# Changing a minibinder against Dictyostelium putative rho GDP-dissociation inhibitor 2

Target, putative rho GDP-dissociation inhibitor 2 from Dictyostelium: MINHNIISFKKFEAIFEQRPGGLELNMPIEIGSNNVDLTSKPFNIKGGSHYKVKIGYMASEPITDLICQIHTFRKSTPYGRDTQKVGDICANTNDLEFDFPKFGWEQASTQSSSMGDYTIKMYFKGNGNQDLATFFYSFNVAPDWENALPIN

Starting binder: GPSIWANEPFEQAAAPFLEAFSARASEEEAWRLFDELKDAYERGGSLSTLGRIYRRHLREVLAQ

All structures and binding effects here are predictions, not measurements, and may be mistaken.

## Trial 1

The change p.Glu8Ile was predicted to be roughly neutral. Glu8, in the binder's first helix, had hydrogen-bonded to target Ser109 and Ser114, which isoleucine cannot do with its side chain. Ile8 found no lasting partner, the binder moved, and its Trp5 lost contact with target Tyr79 and Gln107. Why these losses cost so little was unclear. The starting design remained the template.

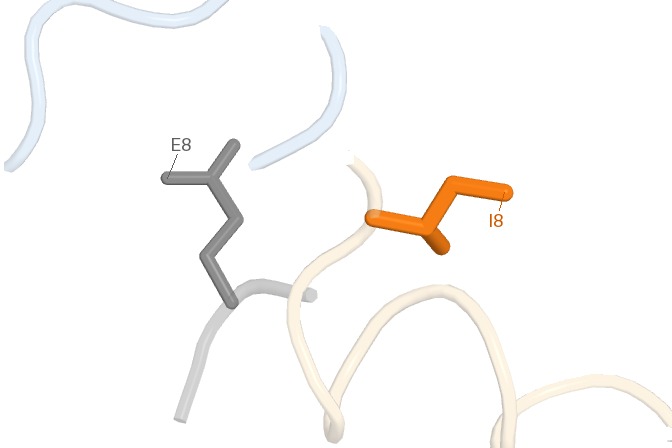
Close-up of p.Glu8Ile with the old binder laid onto the new pose, the old side chain gray and the new orange; target residues, blue elsewhere, are too distant to be drawn. Dashes in these pictures mark polar contacts in a single prediction; the text follows the consensus of the predictions, so the two can differ.

## Trial 2

Binding was predicted to strengthen greatly with p.Gly1Met. In the binder's N-terminal loop, Gly1 had only grazed target Phe103, and Met1 only grazed Gln84. Binder Trp5 also lost its contact with target Tyr79 and its hydrogen bond to the Gln107 backbone. A flexible, hydrophobic side chain might cover nearby surface that glycine cannot, but the contacts did not account for so large a gain. This design became the template.

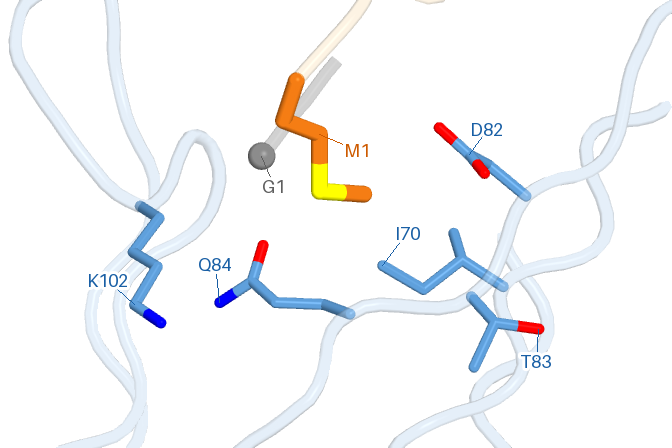
The p.Gly1Met change with target Ile70, Asp82, Thr83, Gln84 and Lys102.

## Trial 3

The change p.Glu8Arg was predicted to weaken binding. In the template, binder Glu8 lay against target Gln111 and hydrogen-bonded to it, Ser109 and Ser114. Arg8 merely brushed these residues and Tyr79. Trading a carboxylate for a longer, positive side chain apparently disrupted the polar network, and a new contact between binder Met1 and target Phe103 did not compensate. Glu8 stayed.

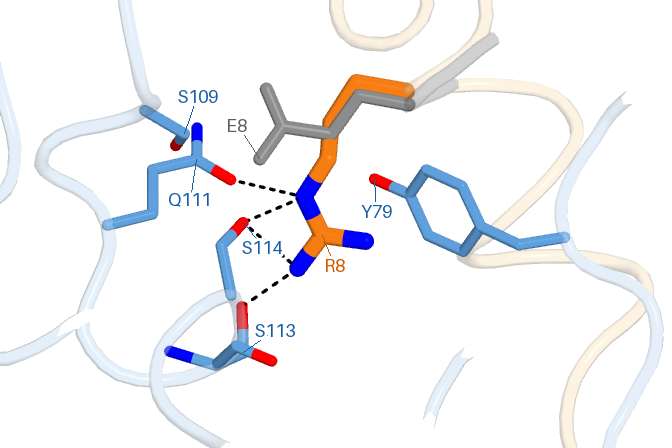
The p.Glu8Arg change with target Tyr79, Ser109, Gln111, Ser113 and Ser114.

## Trial 4

Next, p.Ser3Lys was predicted to be deleterious. Ser3, in the binder's N-terminal loop, had hydrogen-bonded to target Glu106. Lysine might have offered a salt bridge, yet it hardly reached that residue. A short hydroxyl already in position seemed to serve better than a complementary charge on a long, mobile arm. Ser3 was retained.

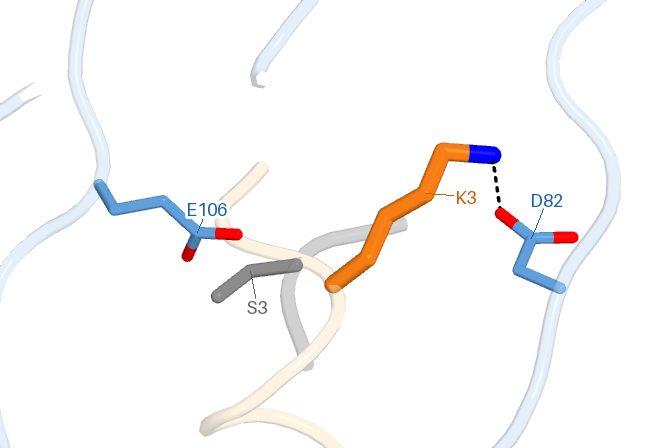
The p.Ser3Lys change with target Asp82 and Glu106.

## Trial 5

With p.Glu8Leu, binding was predicted to weaken sharply. Leu8 formed none of the glutamate's hydrogen bonds and settled against nothing on the target. The binder shifted, separating its Ser3 and Ile4 from target Glu106, and Ile4 from Phe100. Since isoleucine had been tolerated here on the earlier template, the displaced N-terminus may have mattered more than the lost glutamate bonds. The change was discarded.

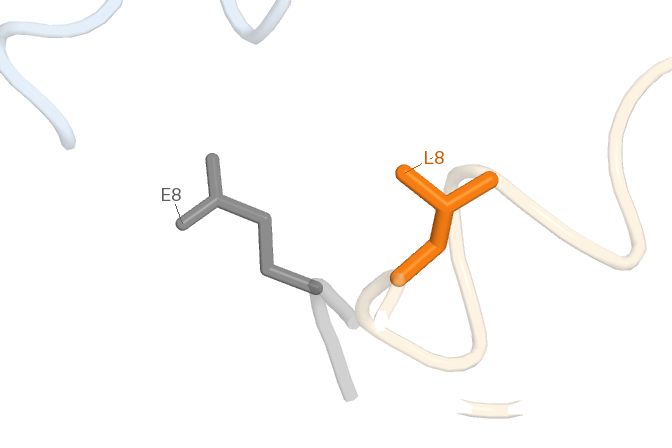
The p.Glu8Leu change, with the old binder laid onto the new pose and no target residue near enough to draw.

## Trial 6

The change p.Asp39Glu was predicted to be about neutral. Neither side chain at this position in the binder's second helix engaged the target consistently. Lengthening it while keeping its charge presumably gave the interface nothing to respond to, and the template stood.

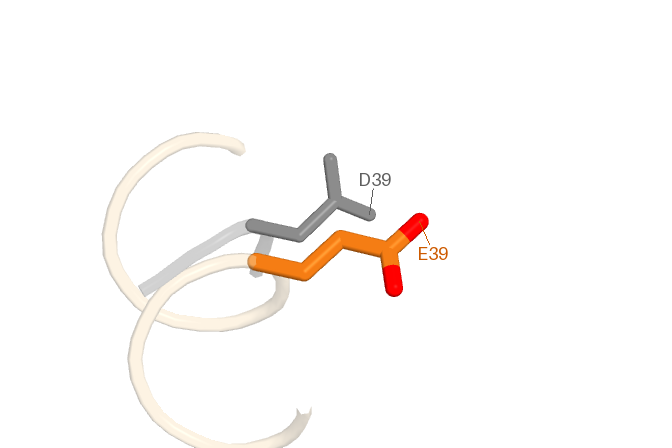
The p.Asp39Glu change, with no target residue near enough to draw.

## Trial 7

The change p.Trp31Gln was predicted to be severely deleterious. From the binder's second helix, Trp31 had spread across target strand residues His71, Phe73, Pro78, Gly80 and Arg81. With glutamine, the binder could not be placed reliably, so no new contacts could be assigned. The broad indole probably acted as an anchor that a smaller, polar amide could not replace. Trp31 was kept.

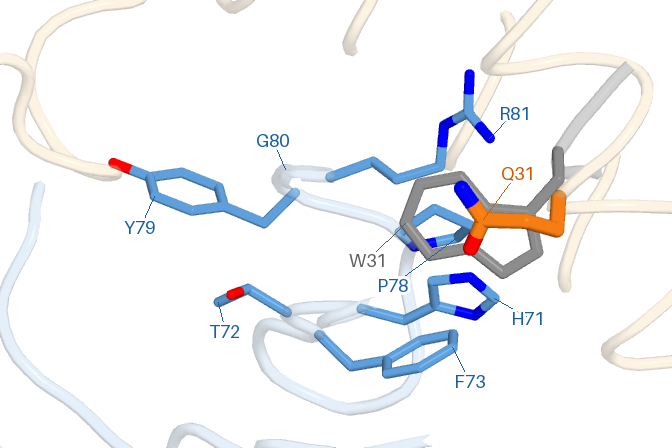
The p.Trp31Gln change with target His71, Thr72, Phe73, Pro78, Tyr79, Gly80 and Arg81.

## Trial 8

Together, p.Trp5Phe + p.Phe34Thr were predicted to weaken binding greatly. In the first helix, Phe5 kept the tryptophan's neighbors, including target Tyr118, Phe139 and Val141, but lacked the indole NH to hydrogen-bond with Tyr51. In the second helix, Phe34 had covered target Pro78, Tyr79 and Gly80, whereas Thr34 reached only Pro78.

Binder Glu8 and Gln12 also lost hydrogen bonds to target Gln111, although binder Glu11 gained a salt bridge with Arg74. Either smaller side chain could have been responsible, and neither was adopted.

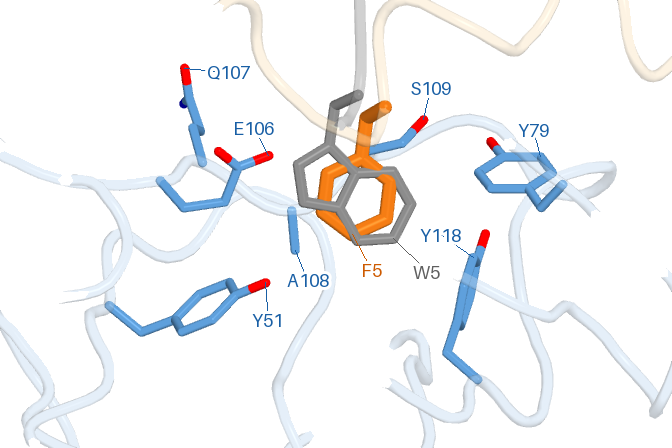
The p.Trp5Phe change with target Tyr51, Tyr79, Glu106, Gln107, Ala108, Ser109 and Tyr118.

## Trial 9

The pair p.Glu8Arg + p.Glu11Phe was predicted to strengthen binding. Arg8 rested against target Gln111 without the glutamate's hydrogen bonds, and binder Gln12 lost its bond to Gln111. A turn along the first helix, Glu11 had contacted only target Tyr79, while Phe11 extended over Arg74, Thr77 and Tyr79.

A flat ring suits the nonpolar faces of those side chains. Because p.Glu8Arg alone had been unfavorable, the gain probably came from Phe11 or from the combination, though p.Glu11Phe was never tried alone. Both changes entered the template.

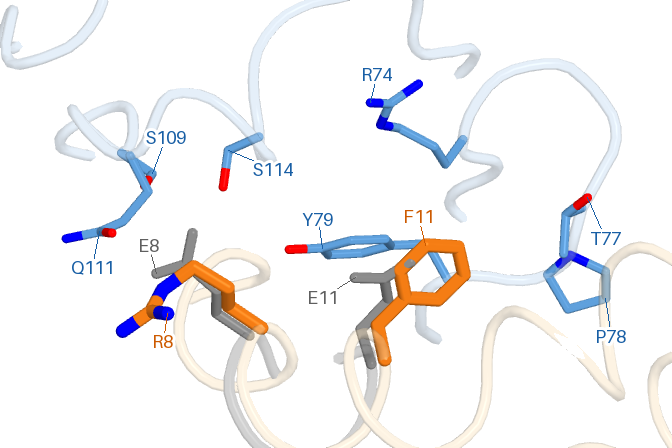
The p.Glu8Arg + p.Glu11Phe changes with target Arg74, Thr77, Pro78, Tyr79, Ser109, Gln111 and Ser114.

## Trial 10

The change p.Phe11Ile was predicted to weaken binding. Ile11 still met target Tyr79 but fell short of Arg74 and Thr77. Binder Asn7 lost contact with Tyr79, and hydrogen bonds disappeared between binder Ile4 and target Glu106 and between binder Gln12 and target Ser113. Hydrophobicity without the ring's reach appeared insufficient, and Phe11 stayed.

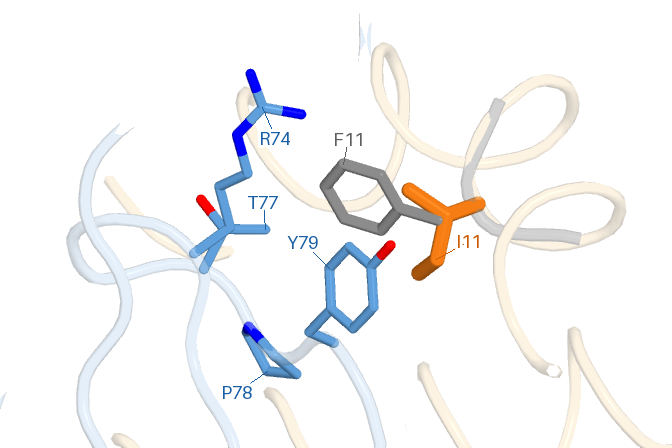
The p.Phe11Ile change with target Arg74, Thr77, Pro78 and Tyr79.

## Trial 11

Binding was predicted to weaken markedly with p.Arg8Tyr. Tyr8 kept the arginine's contact with target Gln111, added Ser114 and hydrogen-bonded to Ser113. Meanwhile, binder Gln12 lost its own bond to Ser113, and binder Asn7 left target Tyr79. The rigid ring may have made its contacts at its neighbors' expense, although that hardly explained the size of the penalty. The template kept Arg8.

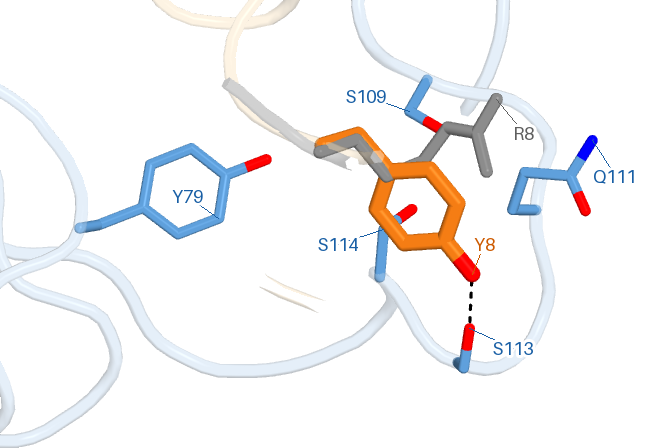
The p.Arg8Tyr change with target Tyr79, Ser109, Gln111, Ser113 and Ser114.

## Trial 12

The change p.Phe34His was predicted to be beneficial. His34 preserved the phenylalanine's contacts with target Pro78 and Gly80, and replaced its packing against Tyr79 with a hydrogen bond to that residue's backbone. Binder Met1 also gained target Ile70, and binder Trp31 gained Thr72. Imidazole probably suited this strand because it offers both a flat face and a polar nitrogen for the exposed main chain. His34 was carried into the template.

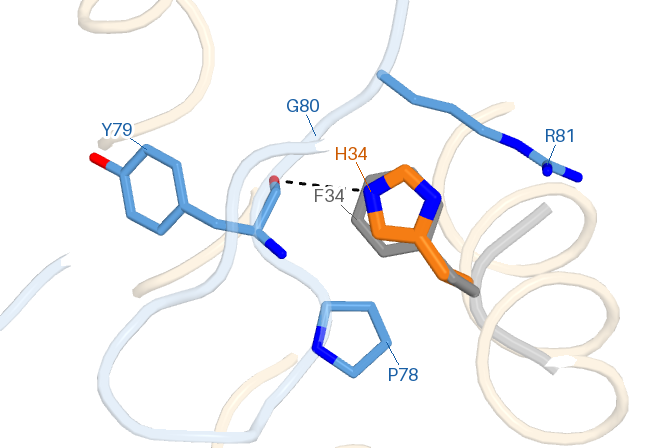
The p.Phe34His change with target Pro78, Tyr79, Gly80 and Arg81.

## Trial 13

The change p.Ile4Leu was predicted to be deleterious. At the start of the first helix, Leu4 retained the contact with target Phe100 and the backbone hydrogen bond to Glu106, and added Thr72. Binder Asn7 and Arg8 gained hydrogen bonds to target Tyr79, but binder Met1 came away from Ile70 and Asp82. Moving the side-chain branch may have reseated the N-terminus less favorably. Ile4 remained.

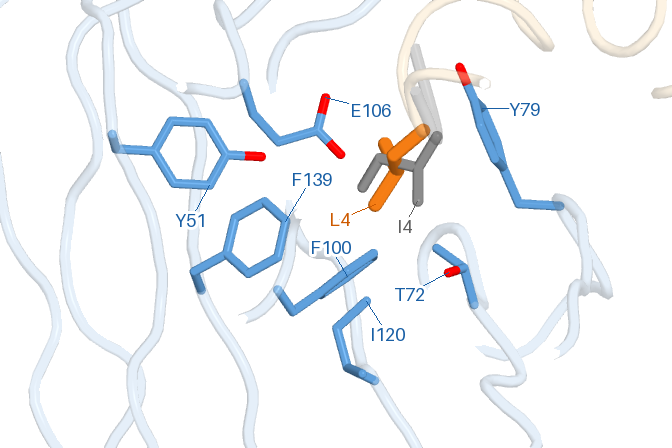
The p.Ile4Leu change with target Tyr51, Thr72, Tyr79, Phe100, Glu106, Ile120 and Phe139.

## Trial 14

In combination, p.Phe11Tyr + p.His34Phe were predicted to weaken binding. Tyr11 covered the same target residues as Phe11, with no hydrogen bond from its added hydroxyl. Phe34 lay against target Tyr79 again but gave up the backbone bond, and binder Met1 lost Ile70 and Phe100. Undoing the change from trial 12 could explain the result, leaving the effect of Tyr11 uncertain. Neither was kept.

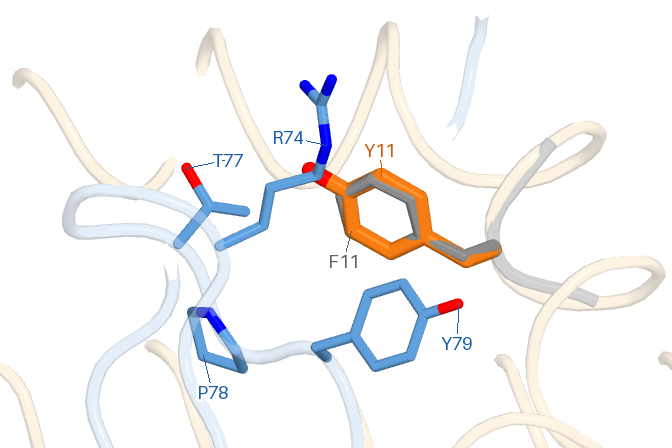
The p.Phe11Tyr change with target Arg74, Thr77, Pro78 and Tyr79.

## Trial 15

The change p.Ala30Met was predicted to be strongly deleterious. Ala30, in the second helix, sat against target Pro78, and the larger Met30 reached no further partner. Binder Met1 lost target Ile70, Asp82 and Phe100, while binder Pro2 met Asp82 and binder Trp5 and Asn7 gained hydrogen bonds to the target backbone. The rearrangement suggested too little room for methionine beside Pro78. Ala30 was retained.

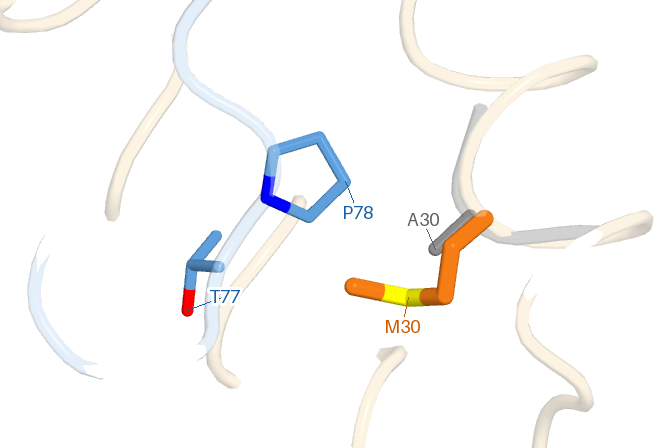
The p.Ala30Met change with target Thr77 and Pro78.

## Trial 16

The pair p.Phe11Leu + p.Leu18Ile was predicted to weaken binding substantially. Like isoleucine before it, Leu11 held target Tyr79 but missed Arg74 and Thr77. Farther along the first helix, Ile18 sat more closely against target Thr77 and Pro78 than Leu18 had. Binder Ile4 exchanged target Phe100 and Glu106 for Thr72 and Tyr118, and binder Met1 lost Ile70. Removing the ring likely contributed, but the two effects could not be separated. The template was unchanged.

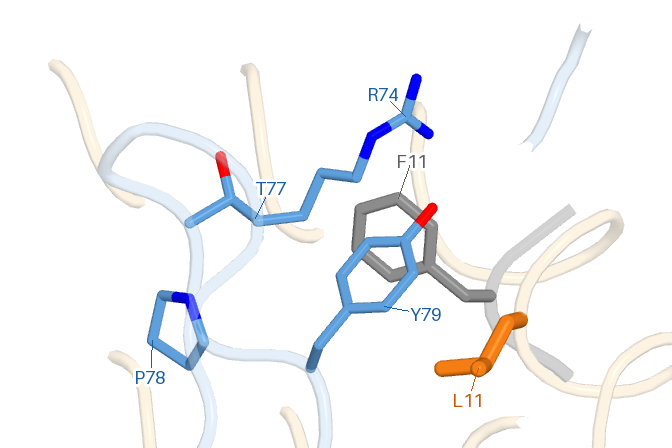
The p.Phe11Leu change with target Arg74, Thr77, Pro78 and Tyr79.

## Trial 17

With p.Asn7Ser + p.His34Ser, binding was predicted to weaken greatly. In the first helix, Ser7 lost the asparagine's contact with target Tyr79. Ser34 still hydrogen-bonded to the Tyr79 backbone but no longer covered Pro78 or Gly80. The binder moved, bringing its Ala15 and Leu18 onto Tyr79 and its Glu19 into a salt bridge with target Arg74, while Met1 left Ile70, Asp82 and Phe100. Lost bulk at either position might have loosened the fit, and both changes were dropped.

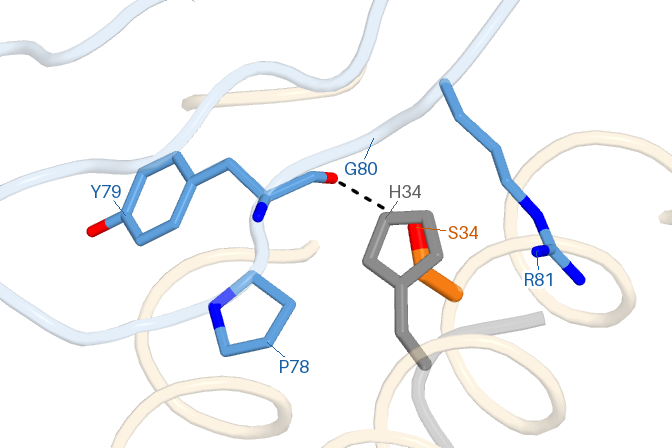
The p.His34Ser change with target Pro78, Tyr79, Gly80 and Arg81.

## The resulting design and what the target favors

The best design came from trial 12 and carried p.Gly1Met + p.Glu8Arg + p.Glu11Phe + p.Phe34His. It was predicted to bind far more strongly than the start, with a confidently modelled interface.

Final binder: MPSIWANRPFFQAAAPFLEAFSARASEEEAWRLHDELKDAYERGGSLSTLGRIYRRHLREVLAQ

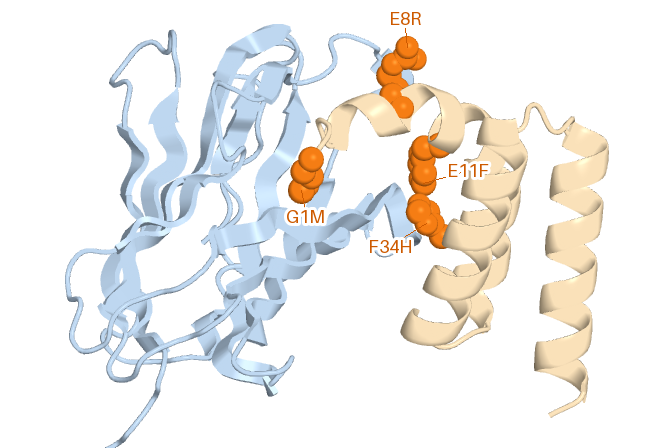
The whole final complex, with the target pale blue, the binder pale orange and side chains that differ from the start as orange spheres.

The predictions favored broad rings along the target's strands. Binder Trp31 spanned the surface from His71 to Arg81, Phe11 covered Arg74, Thr77 and Tyr79, and His34 combined packing with a bond to the Tyr79 backbone. Beside them, Pro78 appeared to want a small partner such as Ala30. Binder Glu27 and Asp35 made salt bridges with target Lys121 and Arg81, though neither was varied.

At the binder's N-terminus, the predictions favored methionine at position 1, which finally lay against target Ile70, Asp82, Gln84 and Phe100. They also favored Ser3 for its bond to Glu106 and Ile4 against Phe100. Trp5 joined hydrophobic packing with a bond to target Tyr51, but was only replaced as part of a pair. Position 8 depended on context, with arginine succeeding only alongside Phe11.

The predictions argued against glutamine at binder position 31, aliphatic side chains at 11, extra bulk at 30, lysine at 3, and leucine or tyrosine at 8. Designs that shrank position 34 also fared poorly, though always with a second change. New local contacts were no guarantee of stronger predicted binding, particularly when the N-terminus lost its hold.